The target was ejaculatory bulb-specific protein 3-like from Nesoprosopis.

Target sequence: MRCYIVLLTLSLLACTYAQDRYSDRYDNIDILSILGNEQQRNEYYNCLMGMGPCVTEAQNYFKGIFPEMITTNCRKCTPRQNVYLFMVQNWYQRNQPERWTALVNRMNSIQQQSQPSGT

Starting nanobody, numbered sequentially along the chain: QVQLQESGGGLVQAGGSLRLSCAASGTIFSIYSFGWYRQAPGKERELVAGIARSGDTLYADSVKSRFTISRDNAKNTVYLQMNSLKPEDTAVYYCAARNPSLPNGFYWGQGTQVTVSS

Modelled complex:
Amino acid sequence: MRCYIVLLTLSLLACTYAQDRYSDRYDNIDILSILGNEQQRNEYYNCLMGMGPCVTEAQNYFKGIFPEMITTNCRKCTPRQNVYLFMVQNWYQRNQPERWTALVNRMNSIQQQSQPSGT
Amino acid sequence: QVQLQESGGGLVQAGGSLRLSCAASGTIFSIYSFGWYRQAPGKERELVAGIARSGDTLYADSVKSRFTISRDNAKNTVYLQMNSLKPEDTAVYYCAARNPSLPNGFYWGQGTQVTVSS
């Protein structure tokens, strides 16, 4: 997503002031509680991997943006989403590094398939 | 493999300023994004400021316009300039390096205490 600069309008100024970030609509999840609960953690993991259903709106939303989050190093993340990714990556690297590697590989694969045609 | 060392914390009166430094070693600095996080006792660790590989920055609303993150790729160092400090800024401040496209691409520093007295 990008904003085009159209000279001489206030709507362009409002557009150029807006940061290109993901929605913060689901930035109210308790990531530490999810990571500490095996059932909730696996539900999210399986949703992101395409190995199980995404049962909440938050899960569906994060599934949609997670490939870009991973492959761009969270370029468009809100501050809270940056915290989420740091906590998630830290937890998995410490506790289940093989599952983290599988997730990263899956996200890289998905993002390559969904990238727009290059210029 | 990345080692992060914060410095510059301390005690400061409200309204004062501090500059935190985070020296990175052990890997290619330029492929990482960096963040400054803080954690007050009994609270969740929160992102305060982030800086991408490109130099793009982001800030928590609570520190916007008061804090400035920067990076110096030649010195492998990330900075946090903290101005107009308030007692609620009191916390341990952590530097973090991240590249989530790498399975082991996430590191925390040891943390540095910032205490703002009224």

All structures and binding changes described here were predicted by computation, and none was measured.

## Pro103→Tyr

The CDR3 mutation Pro103→Tyr made the nanobody a poorer predicted binder. Neither the starting sequence nor the mutant could be placed reliably on the target, so the loss could not be traced to a contact.

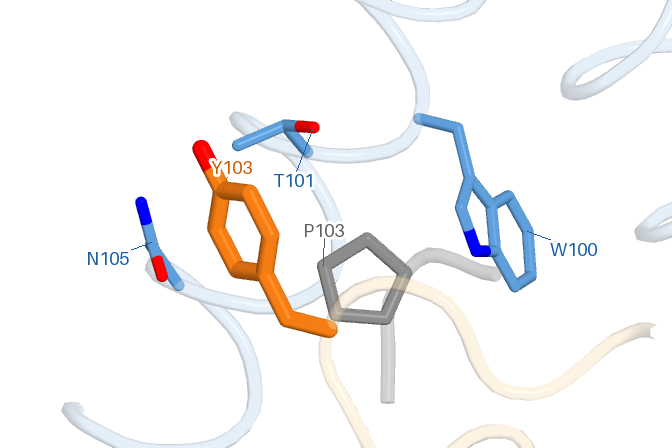
Pro103→Tyr, with the old side chain in gray, the new one in orange, and target residues Trp100, Thr101 and Asn105 in blue. Here and below, any dashes link polar atoms that lie close in one sampled model; a bond that most other predictions lack is treated as absent in the text.

## Asn99→Ser and Ser101→Asp

With Asn99→Ser and Ser101→Asp in CDR3, computed binding went down. The pair shortened one polar side chain and added a negative charge nearby, but the binding mode remained uncertain and neither mutation could be singled out.

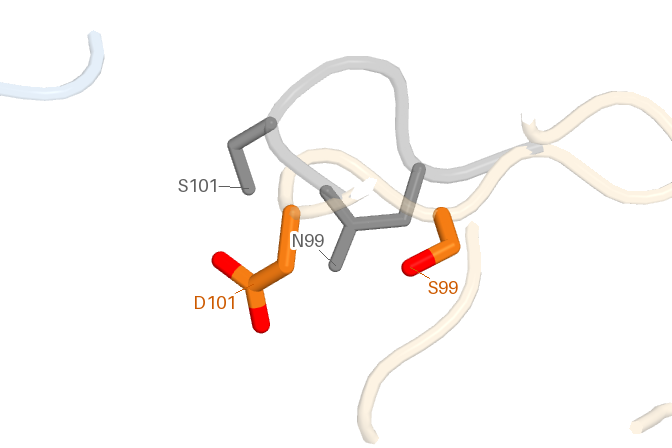
Asn99→Ser and Ser101→Asp, with the parent laid onto the mutant's pose and no target residue near enough to draw.

## Ile31→Met and Pro103→Asn

Combining Ile31→Met in CDR1 with Pro103→Asn in CDR3 gave a predicted loss. Both replacements were more flexible than the original residues, although without a dependable model of either complex the cause stayed unknown.

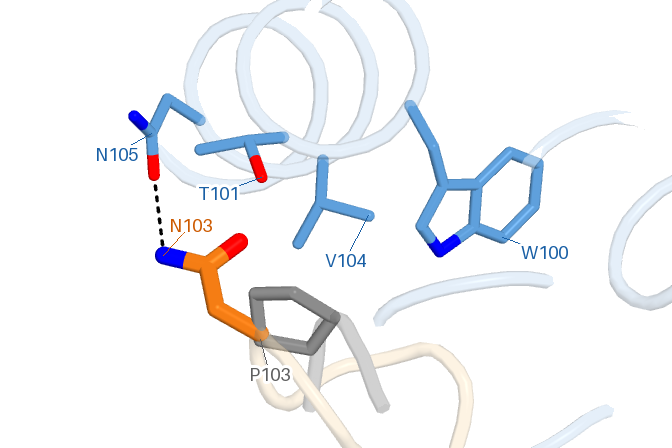
Pro103→Asn beside target Trp100, Thr101, Val104 and Asn105.

## Arg98→Ile

Arg98→Ile, at the base of CDR3, was predicted to be deleterious. Exchanging a long, charged side chain for a branched hydrophobic one left the nanobody's placement unresolved, and the starting design remained the parent sequence.

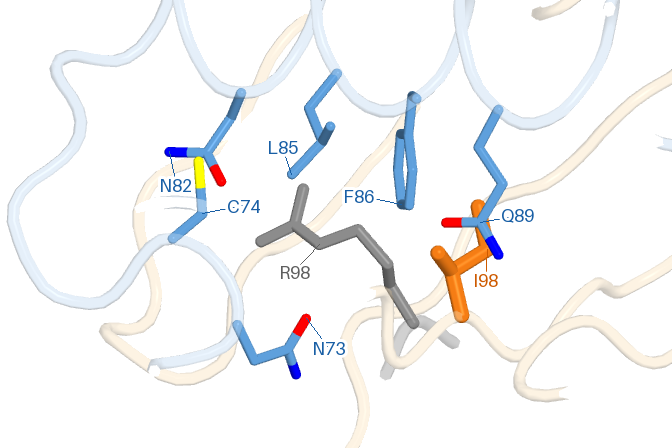
Arg98→Ile among target Asn73, Cys74, Asn82, Leu85, Phe86 and Gln89.

## Arg53→Tyr and Asn99→Leu

Arg53→Tyr in CDR2 and Asn99→Leu in CDR3 together produced a large predicted gain, and the nanobody now adopted a well-defined pose. Its Tyr53 hydrogen-bonded to the backbone of target Thr72 and lay against Asn73 and Arg75 in the same target loop. Binder Leu99 also rested on target Asn73.

Tyrosine offers both a flat packing surface and a hydroxyl for exposed backbone, and removing an arginine may have relieved repulsion from target Arg75. The contributions of the two mutations were not separated, and both were carried forward.

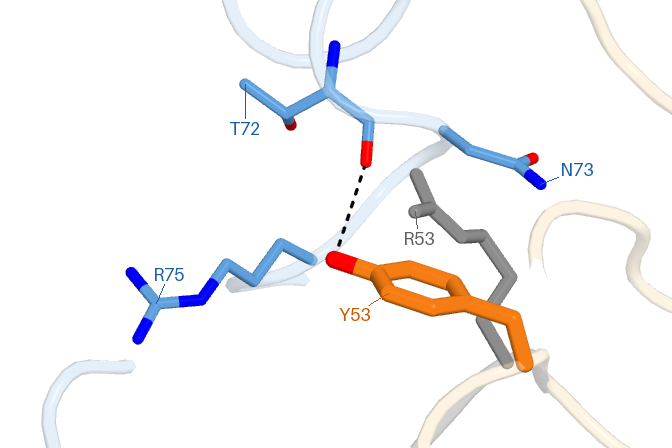
Arg53→Tyr near target Thr72, Asn73 and Arg75, with the earlier binder laid onto the new pose.

## Phe106→Leu

When Phe106→Leu was made in CDR3 of the new parent sequence, predicted affinity decreased. Like phenylalanine, leucine packed against Phe86, Gln89 and Asn90 on a target helix, and its backbone hydrogen-bonded to target Gln93. The unchanged partners did not explain the loss, though the smaller side chain may have covered them less fully.

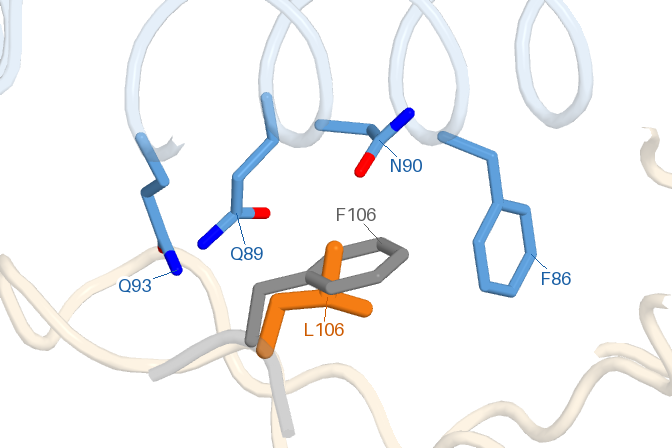
Phe106→Leu against target Phe86, Gln89, Asn90 and Gln93.

## Pro103→Val

The CDR3 mutant Pro103→Val was a much poorer predicted binder. The proline had sat against target Thr101 and Val104, whereas with valine the complex could no longer be modelled reliably. Because valine is also small and nonpolar, the result suggested that proline's ring shape or its restraint of the loop backbone mattered.

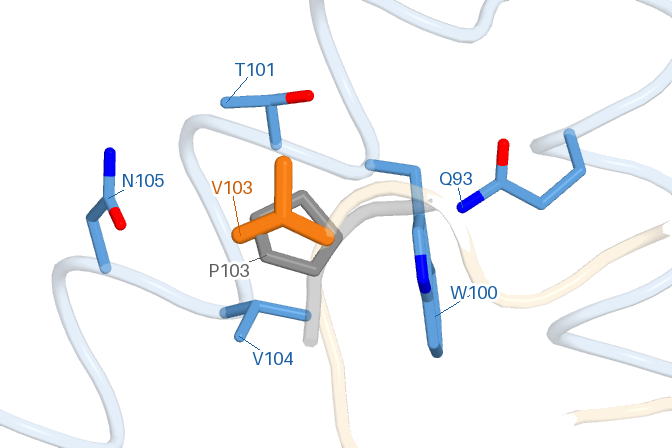
Pro103→Val with target Gln93, Trp100, Thr101, Val104 and Asn105.

## Leu58→Phe

With Leu58→Phe in CDR2, computed binding went up. Leucine had contacted Pro79, Asn82 and Val83 on the target helix, and phenylalanine kept these partners while also reaching target Phe86. The larger aromatic side chain probably covered this mostly hydrophobic patch more completely. The mutation became part of the parent sequence.

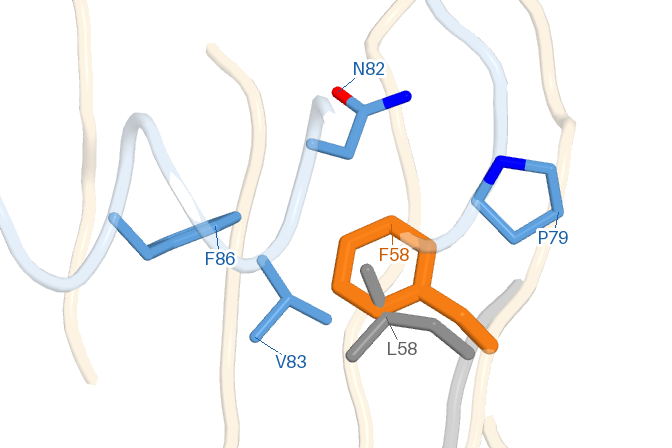
Leu58→Phe alongside target Pro79, Asn82, Val83 and Phe86.

## Phe34→Leu and Gly105→Ser

Phe34→Leu in CDR1, paired with Gly105→Ser in CDR3, caused a large predicted loss. Binder residue 34 only grazed target Phe86 in either form. The backbone of Gly105 had hydrogen-bonded to target Gln93, but serine made only marginal contact with target Gln89 and Gln93.

Elsewhere, binder Arg98 lost its hydrogen bonds to target Asn73 and Asn82, and binder Phe58 left target Pro79, although some new packing formed along CDR3. Serine may have disfavored a turn accessible to glycine, or leucine may have loosened the nanobody's core.

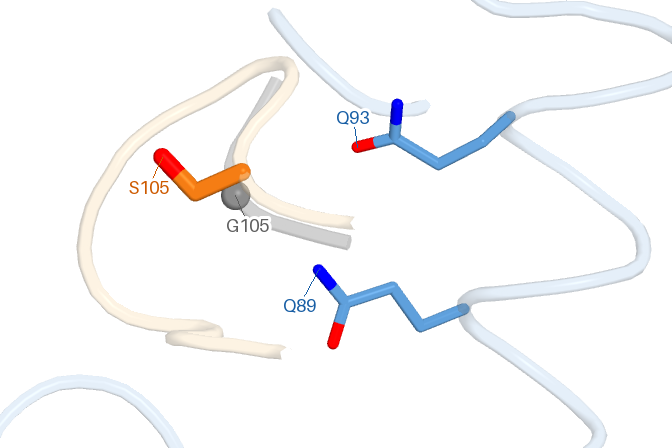
Gly105→Ser near target Gln89 and Gln93.

## Gly35→Ser

Gly35→Ser in CDR1 was predicted to be neutral. Serine packed against target Phe86, which glycine had scarcely reached, but the binder's framework residue Leu47 lost contact with target Val83. These effects may have cancelled, and glycine was retained.

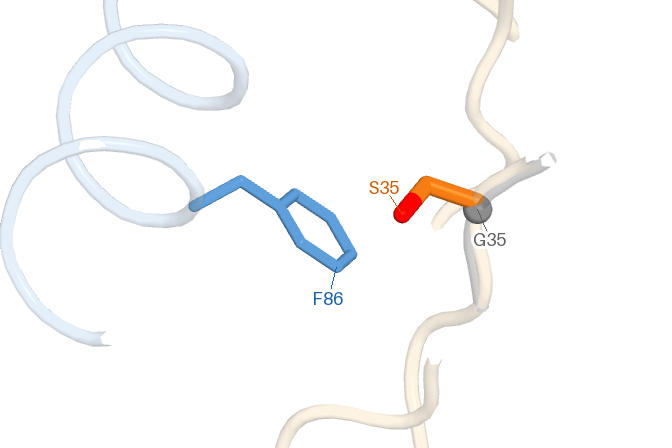
Gly35→Ser next to target Phe86.

## Arg98→Leu

The CDR3 mutation Arg98→Leu increased predicted affinity. Arginine had hydrogen-bonded to target Asn73 and Asn82 and lain along target Leu85 and Phe86. Leucine instead packed against target Phe86 and Gln89. Binder framework residue Tyr37 also joined the interface, hydrogen-bonding to target Asn90 and contacting target Arg94.

These changes apparently outweighed the loss of arginine's hydrogen bonds, of a salt bridge between binder Asp56 and target Arg21, and of some packing on target Pro79 and Val83. Leucine may have been less costly to bury beside an aromatic ring than a charged group. Isoleucine had brought no such benefit, but it branches differently and had been tested in a parent with no settled pose. Leu98 was carried forward.

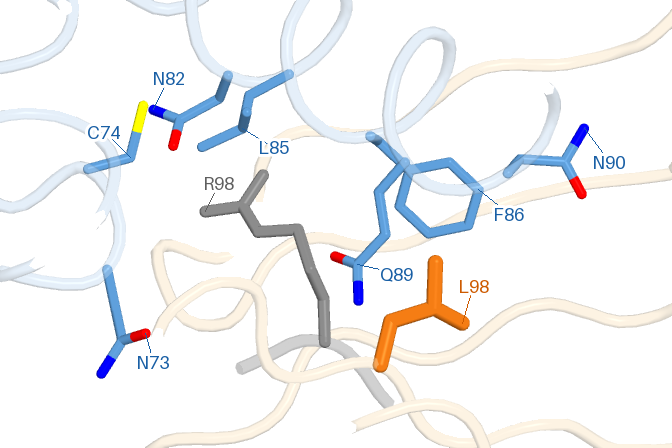
Arg98→Leu amid target Asn73, Cys74, Asn82, Leu85, Phe86, Gln89 and Asn90.

## Gly50→Asp and Tyr53→Lys

After Gly50→Asp and Tyr53→Lys were introduced into CDR2, computed binding went down sharply. In the parent sequence, Tyr53 had packed against target Cys74 and hydrogen-bonded to the backbone of target Cys74 and Arg75. Lysine merely brushed target Thr72 and Asn73, while binder Asp50 pressed against target Phe86, which glycine had hardly touched.

The pose shifted, giving CDR3 new contacts on the target helix but separating binder Tyr37 from target Asn90 and Arg94. Either the charge against a hydrophobic ring or the lost hold on the target loop could have been responsible.

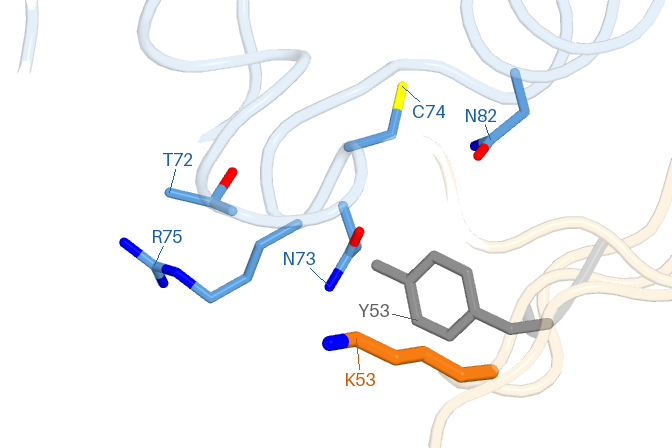
Tyr53→Lys with target Thr72, Asn73, Cys74, Arg75 and Asn82.

## Asp56→Asn

Asp56→Asn in CDR2 left predicted affinity essentially unchanged and was not kept. Asparagine preserved the packing against target Pro79, but binder residues 56 and 54 both lost their hydrogen bonds to target Asn82. Neither those bonds nor the negative charge appeared to contribute much overall.

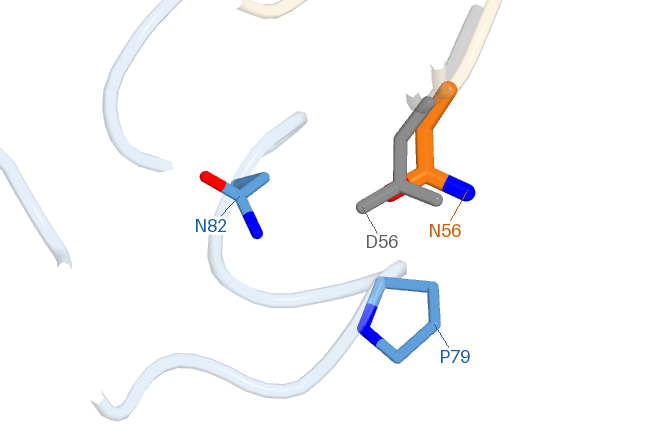
Asp56→Asn beside target Pro79 and Asn82.

## Asp56→Ser

At the same position, Asp56→Ser made no appreciable difference to computed binding. Serine likewise contacted target Pro79 without bonding to target Asn82, and a hydrogen bond appeared between the backbones of binder Ser101 and target Ile70. The site seemed tolerant of small polar residues, and the parent sequence stayed as it was.

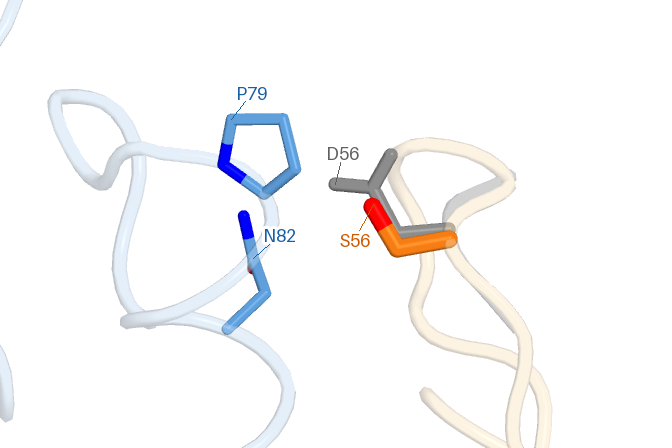
Asp56→Ser beside target Pro79 and Asn82.

## Tyr53→Asp and Pro100→Gln

The combination of Tyr53→Asp in CDR2 and Pro100→Gln in CDR3 was predicted to be strongly deleterious. Aspartate formed no lasting contact where tyrosine had held the target loop. Binder Pro100 had packed against target Asn73, Leu85 and Gln89, whereas glutamine packed against target Ile70 and Leu85 and hydrogen-bonded to target Asn73 and Gln89.

Although binder Asp56 regained its salt bridge, the framework lost its hydrogen bonds to target Asn90 and Arg94, and the positive charge of binder Arg45 came close to that of target Arg94. Loss of the aromatic ring and a less rigid CDR3 were both plausible causes.

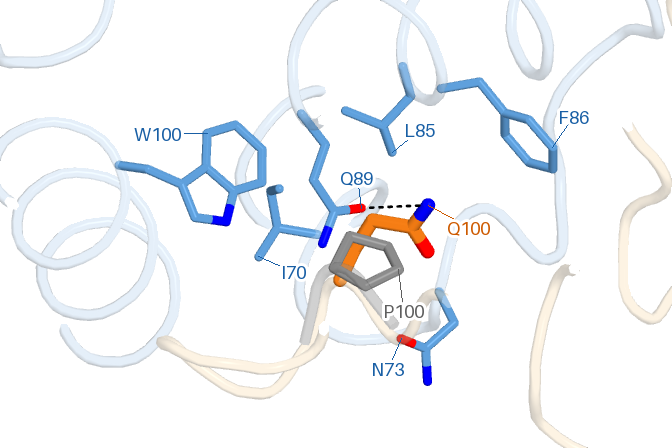
Pro100→Gln among target Ile70, Asn73, Leu85, Phe86, Gln89 and Trp100.

## Gly50→Ala and Ser101→Asp

With Gly50→Ala in CDR2 and Ser101→Asp in CDR3, predicted affinity decreased greatly, and the binding mode became uncertain. In the parent sequence, Gly50 had lain just within reach of target Phe86, while Ser101 had contacted target Thr71 and hydrogen-bonded to target Asn73. The added methyl group may have crowded the interface, or aspartate may have been a poor substitute for the serine hydroxyl.

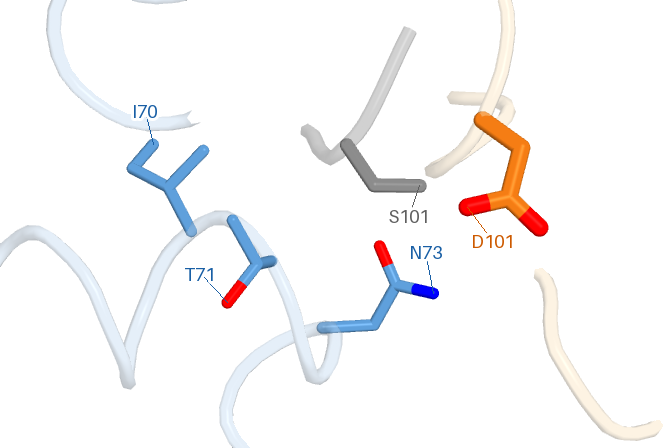
Ser101→Asp near target Ile70, Thr71 and Asn73, with the mutant laid onto the parent's pose.

## Tyr53→Trp and Asp56→Thr

The CDR2 double mutant carrying Tyr53→Trp and Asp56→Thr was a better predicted binder. Tyrosine's hydrogen bonds to the backbone of target Cys74 and Arg75 gave way to tryptophan packing against both residues, with hydrogen bonds to the backbone of target Asn73 and to target Asn82. Binder Thr56 kept the contact with target Pro79, while binder residues 54 and 56 no longer bonded to target Asn82.

Since other small polar residues at position 56 had been neutral, tryptophan's reach from the target loop to the helix was the likelier explanation, but it was not tested alone. Both mutations entered the parent sequence.

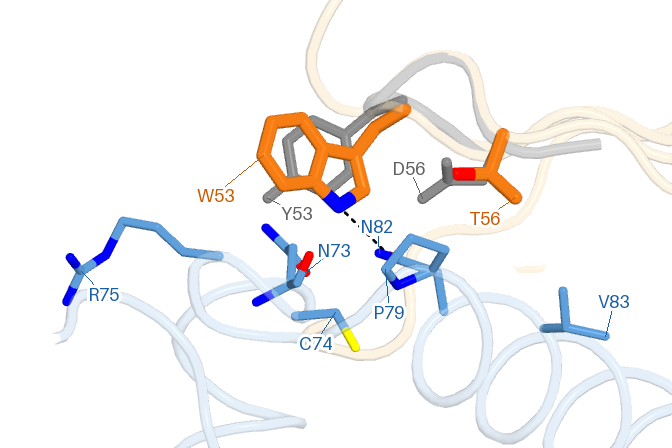
Tyr53→Trp and Asp56→Thr with target Asn73, Cys74, Arg75, Pro79, Asn82 and Val83.

## Ser101→Asp and Gly105→Arg

Ser101→Asp and Gly105→Arg, both in CDR3, led to a large predicted loss. Binder Ser101 had rested on target Thr71, and the backbone of binder Gly105 had hydrogen-bonded to target Gln89, but the mutant could not be positioned with confidence. A new charge beside the target loop or a bulky replacement for glycine may have disturbed the fit of CDR3.

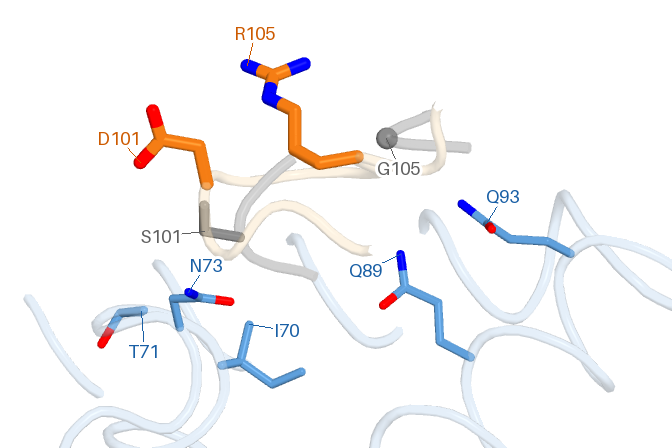
Ser101→Asp and Gly105→Arg with target Ile70, Thr71, Asn73, Gln89 and Gln93.

## Gly35→Val and Ser54→Tyr

Gly35→Val in CDR1 and Ser54→Tyr in CDR2 yielded a far poorer predicted binder. The original residues had made only glancing contact with target Phe86 and Asn82, respectively, and the mutant had no reliable placement. Both mutations added bulk, so crowding at either site was a possible cause, even though the smaller serine had been tolerated at position 35.

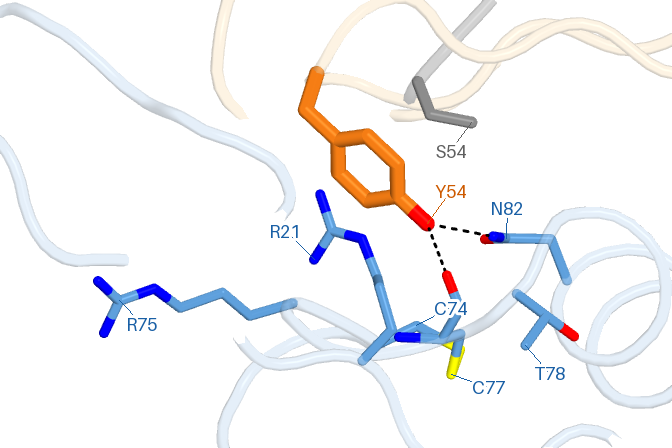
Ser54→Tyr near target Arg21, Cys74, Arg75, Cys77, Thr78 and Asn82.

## Final design

The best design carried Arg53→Trp, Asp56→Thr, Leu58→Phe, Arg98→Leu and Asn99→Leu. It was a far better predicted binder than the starting nanobody, and its interface was modelled with confidence.

Final sequence: QVQLQESGGGLVQAGGSLRLSCAASGTIFSIYSFGWYRQAPGKERELVAGIAWSGTTFYADSVKSRFTISRDNAKNTVYLQMNSLKPEDTAVYYCAALLPSLPNGFYWGQGTQVTVSS

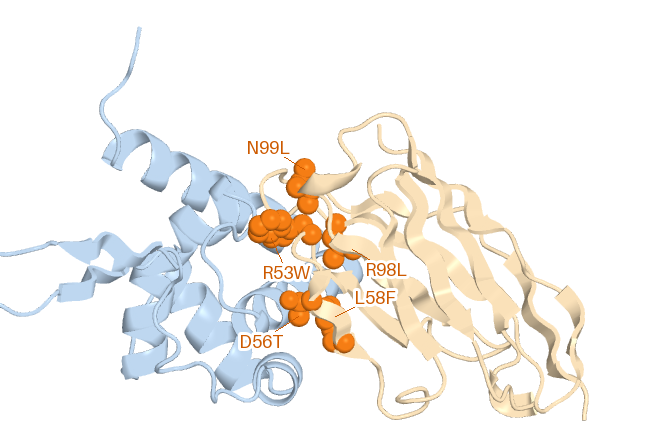
The final complex, with the target in pale blue, the binder in pale orange and the side chains that differ from the start as orange spheres.

## What the predictions favored

The predictions favored hydrophobic coverage of the target helix around Phe86. An aromatic residue at binder position 58 and leucine at 98 each raised computed binding on its own, and binder Ser33 and Leu47 contacted the same target ring. Farther along the helix, binder Tyr37, Arg45 and Phe106 engaged the patch formed by target Asn90, Gln93 and Arg94, with phenylalanine preferred to leucine at 106.

The target loop from Asn73 to Arg75 was best matched by a large aromatic residue capable of hydrogen bonding at binder position 53, accompanied by Leu99, although neither was tested in isolation. Binder position 56 accepted several small polar side chains against target Pro79 and needed no charge. In CDR3, the models favored keeping Pro103 against target Thr101 and Val104 and, on the weaker evidence of double mutants, keeping Pro100, Ser101 and Gly105.

The changes to avoid in the binder were charged residues at 53, aspartate at 101, replacement of Gly50 or Gly105, and bulky side chains at 35 or 54. Each accompanied a large predicted loss, though always alongside a second mutation that may have shared in or caused it.